Side-chain swaps in a minibinder against a PORR domain-containing protein

Target, a PORR domain-containing protein from Arundo donax: MFKAALWAVWCMGPDNISAKLDFLKTTFGCSEAEMALVVSKAPQILRISEGKLSRTVKYLTVELGLKPQYIAYRPALLSYSMQRRLMPRHYVIKVLKAKGLVKEDIDFYNVVCSTEKRFKVKFLDRYKESVPGLADSYVTACSGQMPHEIQL

Starting minibinder: SKKSTEKDIRFAKALIEIFRKNIKEAEKSGGSKKGIKKAKKLLKIAEKLFKKLEKRVKKKKDSKKTKKKIHILMKILFAILFKLAELINSLNQ

Modelled complex:
Amino acid sequence: MFKAALWAVWCMGPDNISAKLDFLKTTFGCSEAEMALVVSKAPQILRISEGKLSRTVKYLTVELGLKPQYIAYRPALLSYSMQRRLMPRHYVIKVLKAKGLVKEDIDFYNVVCSTEKRFKVKFLDRYKESVPGLADSYVTACSGQMPHEIQL
Amino acid sequence: SKKSTEKDIRFAKALIEIFRKNIKEAEKSGGSKKGIKKAKKLLKIAEKLFKKLEKRVKKKKDSKKTKKKIHILMKILFAILFKLAELINSLNQ
């Protein structure tokens, strides 16, 4: 029970923490105090490897076009699985936007933070007839494979 | 480095101040008494470790033993601060 928590605590070092903090501060353009607020709300981000943090931030900013300040206010975005949560749900939203079924300015944070059940109802079941195969493509994307190209 | 260590100390101080405020807010909101008591204990430990760490850094001793002790204290301090963050976040739910 405590072994996993003790291992995480024991394996963390100041240099590893400093590198992650410097990366995050540079990425968000924020002060040490602002970064402390981010970490206080989502301390789990310091357990994520620097490589994964870098890839996730790059995906959120480059592929999704999210501003660094948007992400800093919503640090839970950094803790979601890119493979099983961020990328599959982004794919679904991209398809729905391309077909004019959802607004261009839909709030991606709300999409990501929805439970699996609520997400499926709101974005898959609702459009089952309008976009046949979307749910199957979502399942494929969640498994880490390239989803079937529907129309992009 | 000495500058990187001072940055980490400032960050730890900022976290401690945030946690102190969050515990006060949890008390006002009628949060779990047991959870608040545990958070106060961890905060007290973190504050004692922070003061010890701060004094060692200010002594400006440049021995390798002193640097190793600072590194170990810093590692322990941040481990406690991260556990405290998890505990405090659970009080807000």

All structures and binding changes described here are computed predictions, not laboratory measurements.

Trial 1. Binder Ser4, in helix 1, grazes target Ser18. Is S4T predicted to sacrifice binding strength? Prediction: No, strength is about preserved. Threonine makes the same glancing contact, so its extra methyl seems to add little. The starting sequence remains the working design.

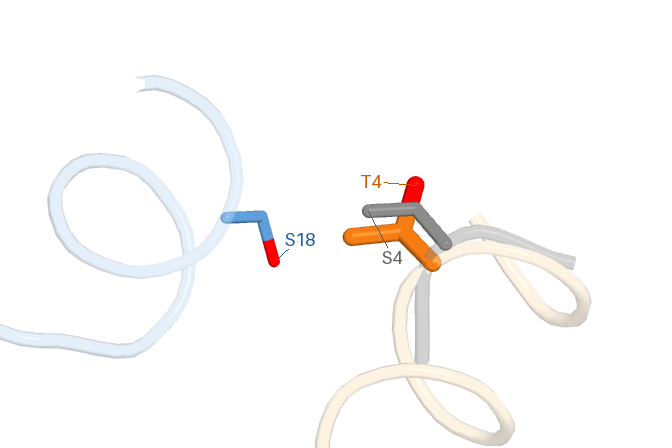
S4T beside target Ser18, with the old side chain gray, the new one orange and target residues blue. Each close-up shows one of several predicted models, with close polar atoms joined by dashes; the description keeps to bonds found in a majority of the models.

Trial 2. Binder Lys75, in helix 3, lies against target Trp10 and hydrogen-bonds to its backbone. Could K75P boost predicted binding? Prediction: No, it likely reduces binding sharply. No reliable bound arrangement emerges. Proline lacks lysine's reach and probably also distorts the helix.

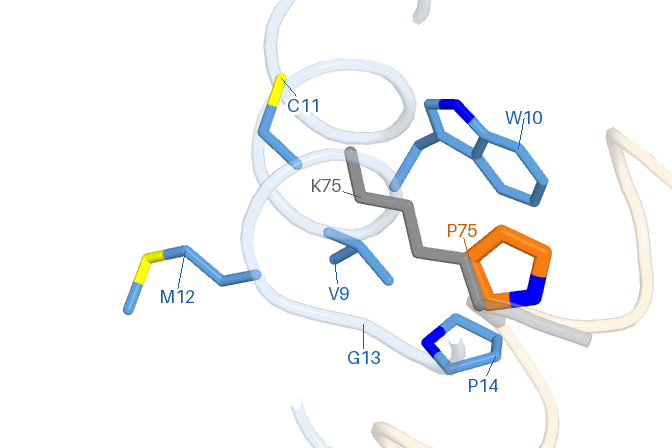
K75P with the target stretch from Val9 to Pro14.

Trial 3. Binder Asp8, in helix 1, hydrogen-bonds to target Ser18. Is the D8Y variant likely to gain or lose affinity? Prediction: Likely to gain. Tyrosine rests on target Ile17, suggesting that this spot rewards nonpolar contact. Binder Ile76 and Phe78 also pick up target Trp10 and Leu46 respectively, while binder Glu86 loses its salt bridge to target Arg47. D8Y joins the working design.

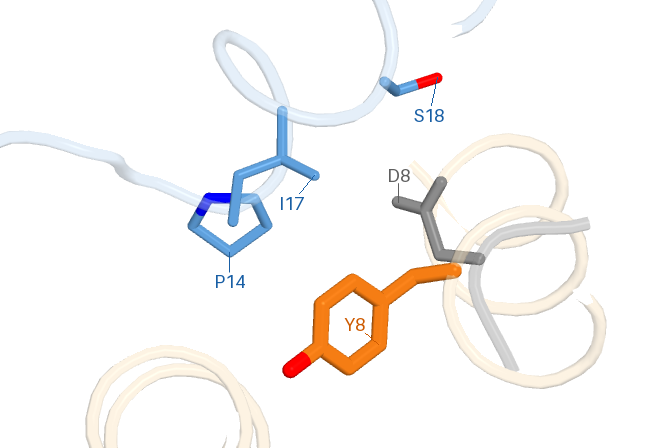
D8Y with target Pro14, Ile17 and Ser18.

Trial 4. Binder Ser4 now brushes target Asp15 and Ser18. What would you expect S4T to do to binding in this setting? Prediction: Probably weaken it. Threonine grazes only Ser18. Binder Tyr8 gains contact with that serine, but the backbone of binder Ser1 loses its hydrogen bond to target Asp15, and binder Phe78 leaves target Leu46. The branched side chain may shift how the helix sits.

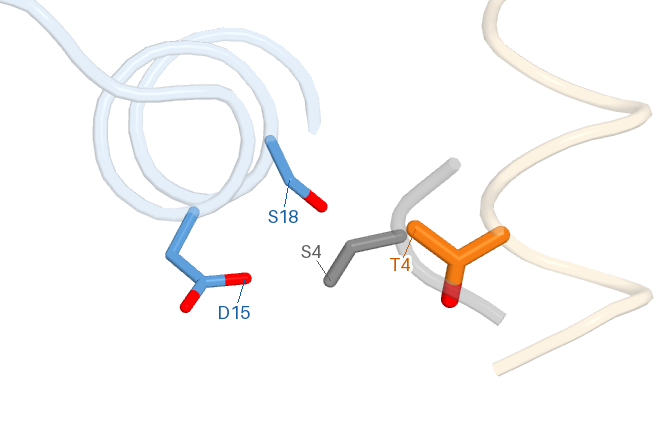
S4T with target Asp15 and Ser18.

Trial 5. Binder Ala85, in helix 3, sits against target Pro43. Does A85M sacrifice modelled binding strength? Prediction: Yes, strength is expected to fall. Methionine reaches target Val39 and Ser40 as well as Pro43, but binder Leu15 loses its contact with Ser40. The longer side chain may crowd a spot where both binder helices meet the target.

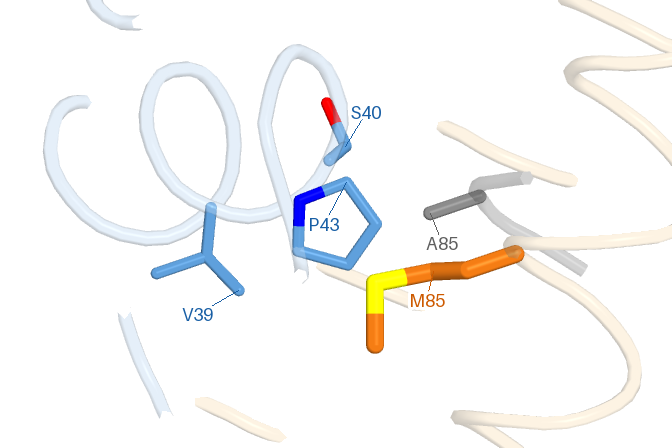
A85M with target Val39, Ser40 and Pro43.

Trial 6. Binder Lys75 still leans on target Trp10. Could K75E improve predicted binding? Prediction: No, it likely reduces binding greatly. The model cannot place the binder with confidence. Glutamate suits helices far better than proline, so the two results together suggest that lysine's length or positive charge matters here.

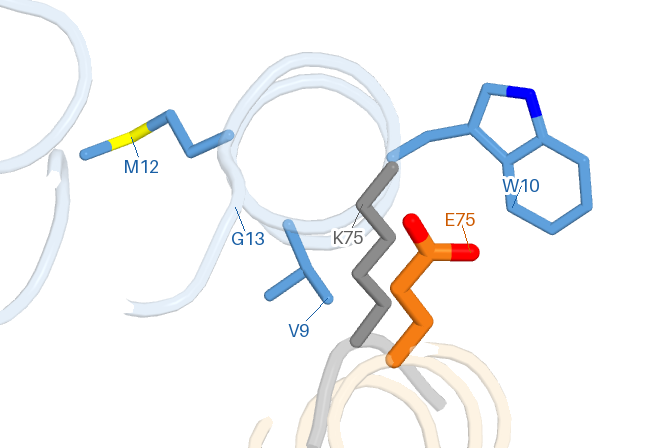
K75E with target Val9, Trp10, Met12 and Gly13.

Trial 7. Binder Lys7 forms a salt bridge with target Asp22, binder Phe78 contacts target Met12, Ile17 and Leu46, and binder Ala85 meets target Pro43. Is K7S/F78L/A85F likely to gain or lose affinity? Prediction: Likely to lose. On the target, the serine hydrogen-bonds to Glu32, the leucine touches Val9 and Ile17, and the new phenylalanine covers Ser40 and Pro43. Binder Asn89 loses its bond to the target's Ser40 backbone. The missing salt bridge, altered packing or bulk at position 85 could each contribute.

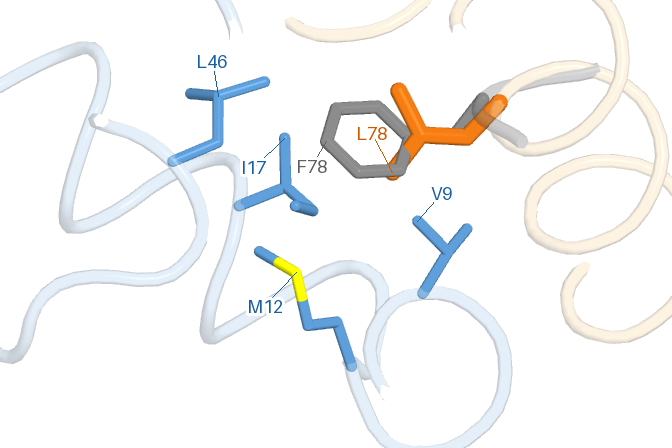
F78L with target Val9, Met12, Ile17 and Leu46.

Trial 8. Binder Phe82, in helix 3, presses against target Pro43 and Arg47. What would you expect F82S to do to binding, if anything? Prediction: Probably weaken it severely. No dependable complex is found. Small, polar serine presumably leaves bare the surface that the ring covered.

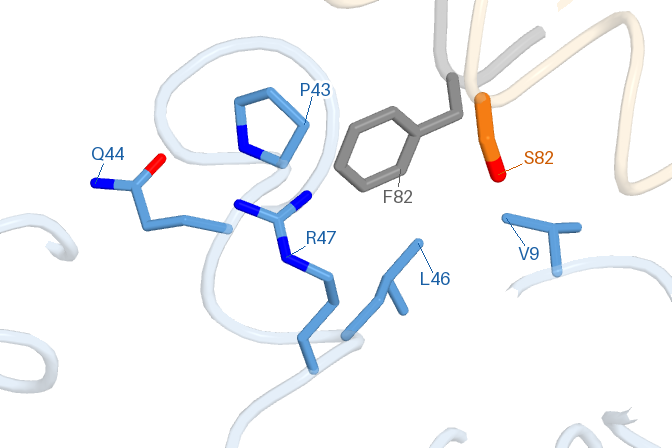
F82S with target Val9, Pro43, Gln44, Leu46 and Arg47.

Trial 9. Binder Phe19 touches target Ser40, binder Phe82 touches target Pro43 and Arg47, and binder Leu84 has no consistent partner. Is F19N/F82E/L84I predicted to sacrifice binding strength? Prediction: Yes, a great deal of it. The binder's placement becomes uncertain. Losing the Phe82 ring is a plausible cause, given trial 8, though the other swaps may contribute.

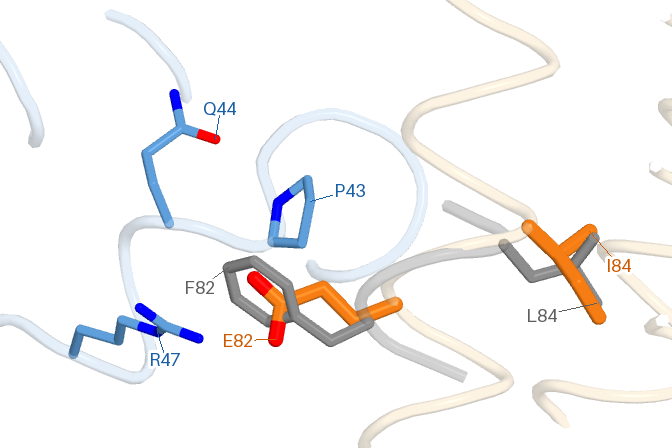
F82E and L84I, laid onto the earlier design's pose, with target Pro43, Gln44 and Arg47.

Trial 10. Binder Ala14, in helix 1, only skims target Ala33 and Ala36. Could A14N boost predicted binding? Prediction: Yes, it likely does. Asparagine settles against Ala33, and binder Ser4 gains contact with target Asp15. The somewhat longer side chain may close a small gap. The working design now carries D8Y/A14N.

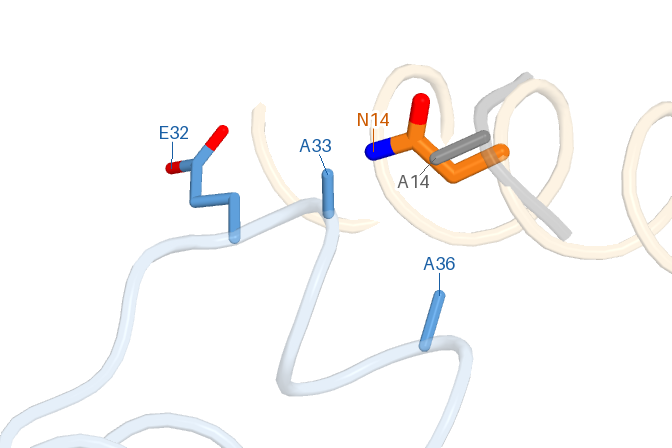
A14N with target Glu32, Ala33 and Ala36.

Trial 11. Binder Glu86, in helix 3, makes slight contact with target Pro43. Is E86L likely to gain or lose affinity? Prediction: Likely neither; affinity probably holds. Leucine packs against target Phe2 and Pro43, yet the added contact brings no evident benefit, and the swap is not kept.

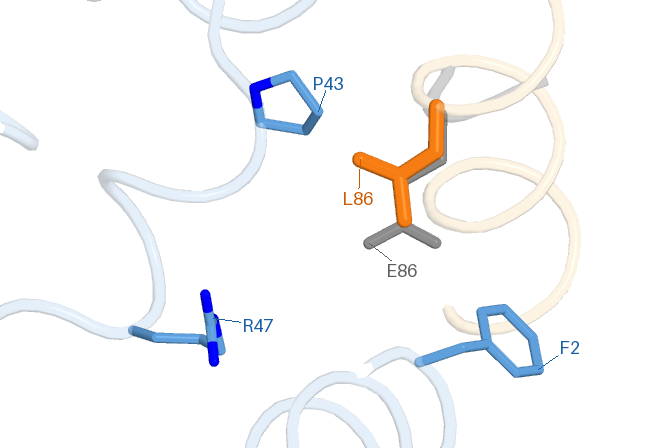
E86L with target Phe2, Pro43 and Arg47.

Trial 12. Binder Phe11, in helix 1, nestles among target Leu21, Ala36 and Val39. What effect on binding would you expect from F11M? Prediction: Probably a large loss. The model settles on no convincing complex. Methionine is also nonpolar, so this patch may need the breadth and rigidity of a ring.

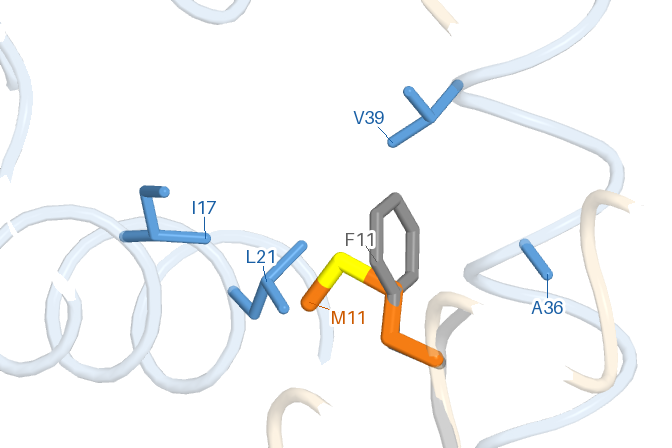
F11M, laid onto the earlier design's pose, with target Ile17, Leu21, Ala36 and Val39.

Trial 13. The backbone of binder Ser1 hydrogen-bonds to target Asp15, binder Phe78 lies on target Ile17 and Leu46, and binder Lys83 grazes target Leu6. Does S1K/F78M/K83E sacrifice computed binding strength? Prediction: No, strength is roughly preserved. On the target, the new lysine brushes Asp15, methionine shifts to Val9, and glutamate skims Phe2. Binder Tyr8 gains target Pro14. Gains and losses may cancel, and the working design is unchanged.

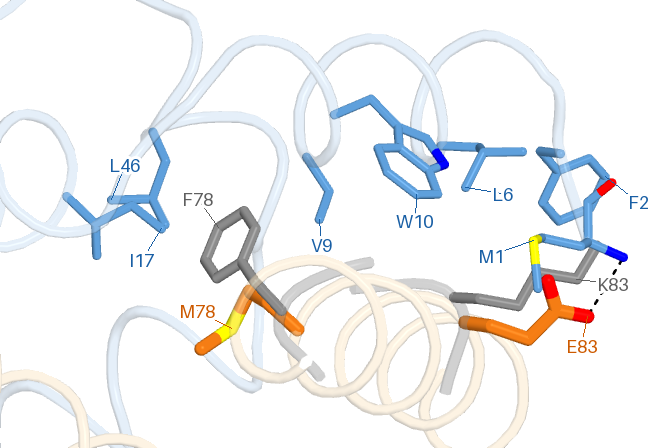
F78M and K83E with target residues including Phe2, Leu6, Val9, Ile17 and Leu46.

Trial 14. Binder Phe11 still occupies the patch formed by target Leu21, Ala36 and Val39. Could F11Y boost predicted binding? Prediction: No, it likely reduces binding drastically. No trustworthy binding geometry results. In this working design, the added hydroxyl may lack room or a polar partner.

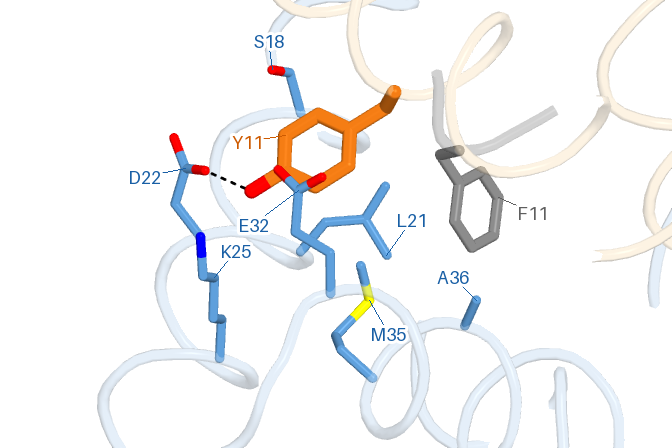
F11Y with target residues including Leu21, Lys25, Glu32, Met35 and Ala36.

Trial 15. Binder Asn89, late in helix 3, hydrogen-bonds to the backbone of target Ser40 and Lys41 and rests against Lys41. Is N89S likely to gain or lose affinity? Prediction: Likely to lose. Serine keeps no lasting target contact, probably because it is too short to reach that backbone.

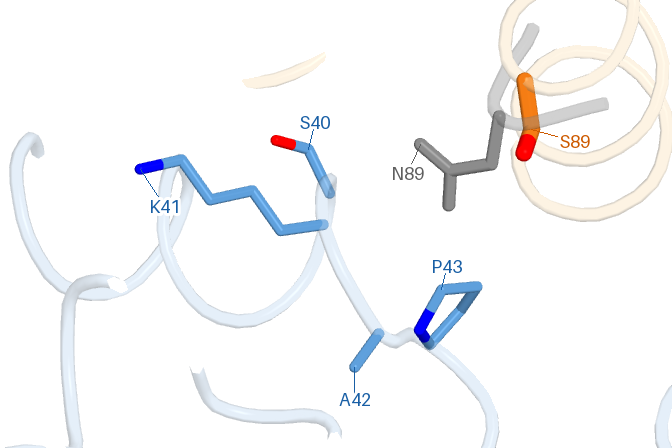
N89S with target Ser40, Lys41, Ala42 and Pro43.

Trial 16. Binder Arg10 forms a salt bridge with target Glu32, binder Ile76 currently has no stable partner, and binder Asn89 bonds to the target backbone at Ser40 and Lys41. What would you expect R10H/I76F/N89E to do to binding? Prediction: Probably weaken it greatly. Histidine touches Glu32 without the salt bridge, phenylalanine meets target Trp10, and the new glutamate finds no steady contact. The polar losses plausibly outweigh the added packing, though no swap is isolated.

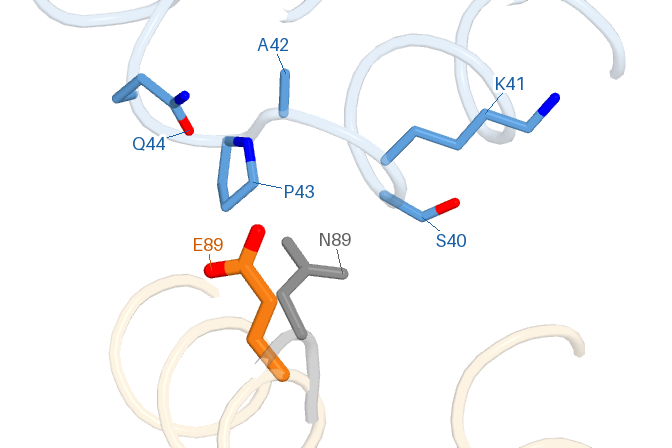
N89E with the target stretch from Ser40 to Gln44.

Trial 17. Binder Tyr8 rests on target Ile17, binder Phe11 on target Leu21, Ala36 and Val39, and binder Phe19 on target Ser40. Is Y8L/F11Y/F19Q predicted to sacrifice binding strength? Prediction: No, strength is expected to improve. Leucine contacts target Pro14, Ile17 and Ser18, the new tyrosine lies against target Leu21, Glu32, Met35 and Ala36, and glutamine just brushes Ser40. Binder Lys7 gains a hydrogen bond to target Ser18, and binder Leu15 and Phe82 reach target Val39 and Ile17 respectively, while binder Ser4 and Phe78 release target Asp15 and Leu46. Since F11Y alone fares so poorly, its companions apparently change its fit. Perhaps the smaller residue at position 8 lets helix 1 resettle, but no single swap can take the credit. All three are kept.

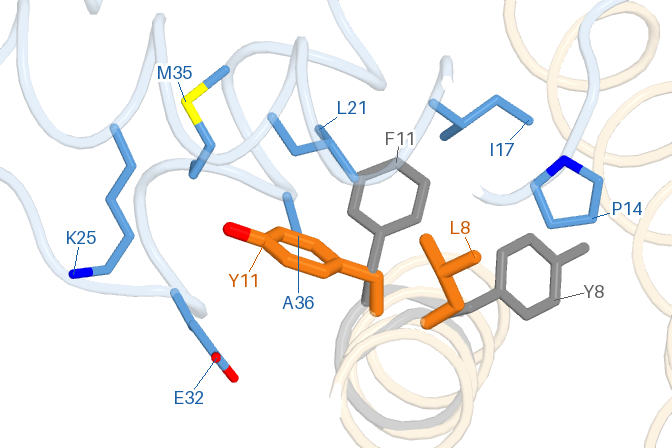
F11Y and Y8L with target residues including Pro14, Ile17, Leu21, Glu32, Met35 and Ala36.

The best design overall comes from trial 17. It carries D8L/F11Y/A14N/F19Q relative to the start and is predicted to bind far better.

Final sequence: SKKSTEKLIRYAKNLIEIQRKNIKEAEKSGGSKKGIKKAKKLLKIAEKLFKKLEKRVKKKKDSKKTKKKIHILMKILFAILFKLAELINSLNQ

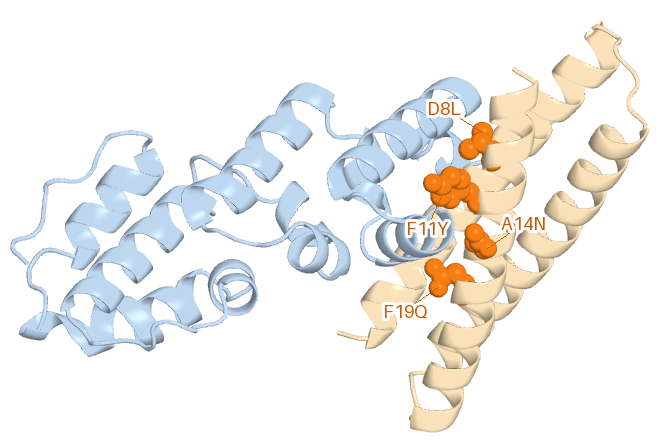
The whole final complex, with the target pale blue, the binder pale orange and side chains that differ from the start as orange spheres.

The predictions favor a binder that covers the target's nonpolar surface with helices 1 and 3 and adds polar contacts around it. On helix 1, they favor leucine or tyrosine over aspartate at position 8, against target Ile17, and asparagine at 14. Position 11 does best with an aromatic ring against target Leu21 and Ala36, although tyrosine succeeds only alongside Y8L/F19Q. The salt bridges from binder Lys7 and Arg10 to target Asp22 and Glu32 look worth keeping, on evidence from combined swaps alone.

On helix 3, the predictions favor lysine at 75, phenylalanine at 82 against target Pro43 and nearby nonpolar residues, a small side chain at 85, and asparagine at 89 to reach the target backbone. Binder position 86 tolerates leucine, and 78 accepts methionine in combination. The changes to avoid are proline or glutamate at 75, polar replacements at 82, bulk at 85, a shorter side chain at 89 and methionine at 11.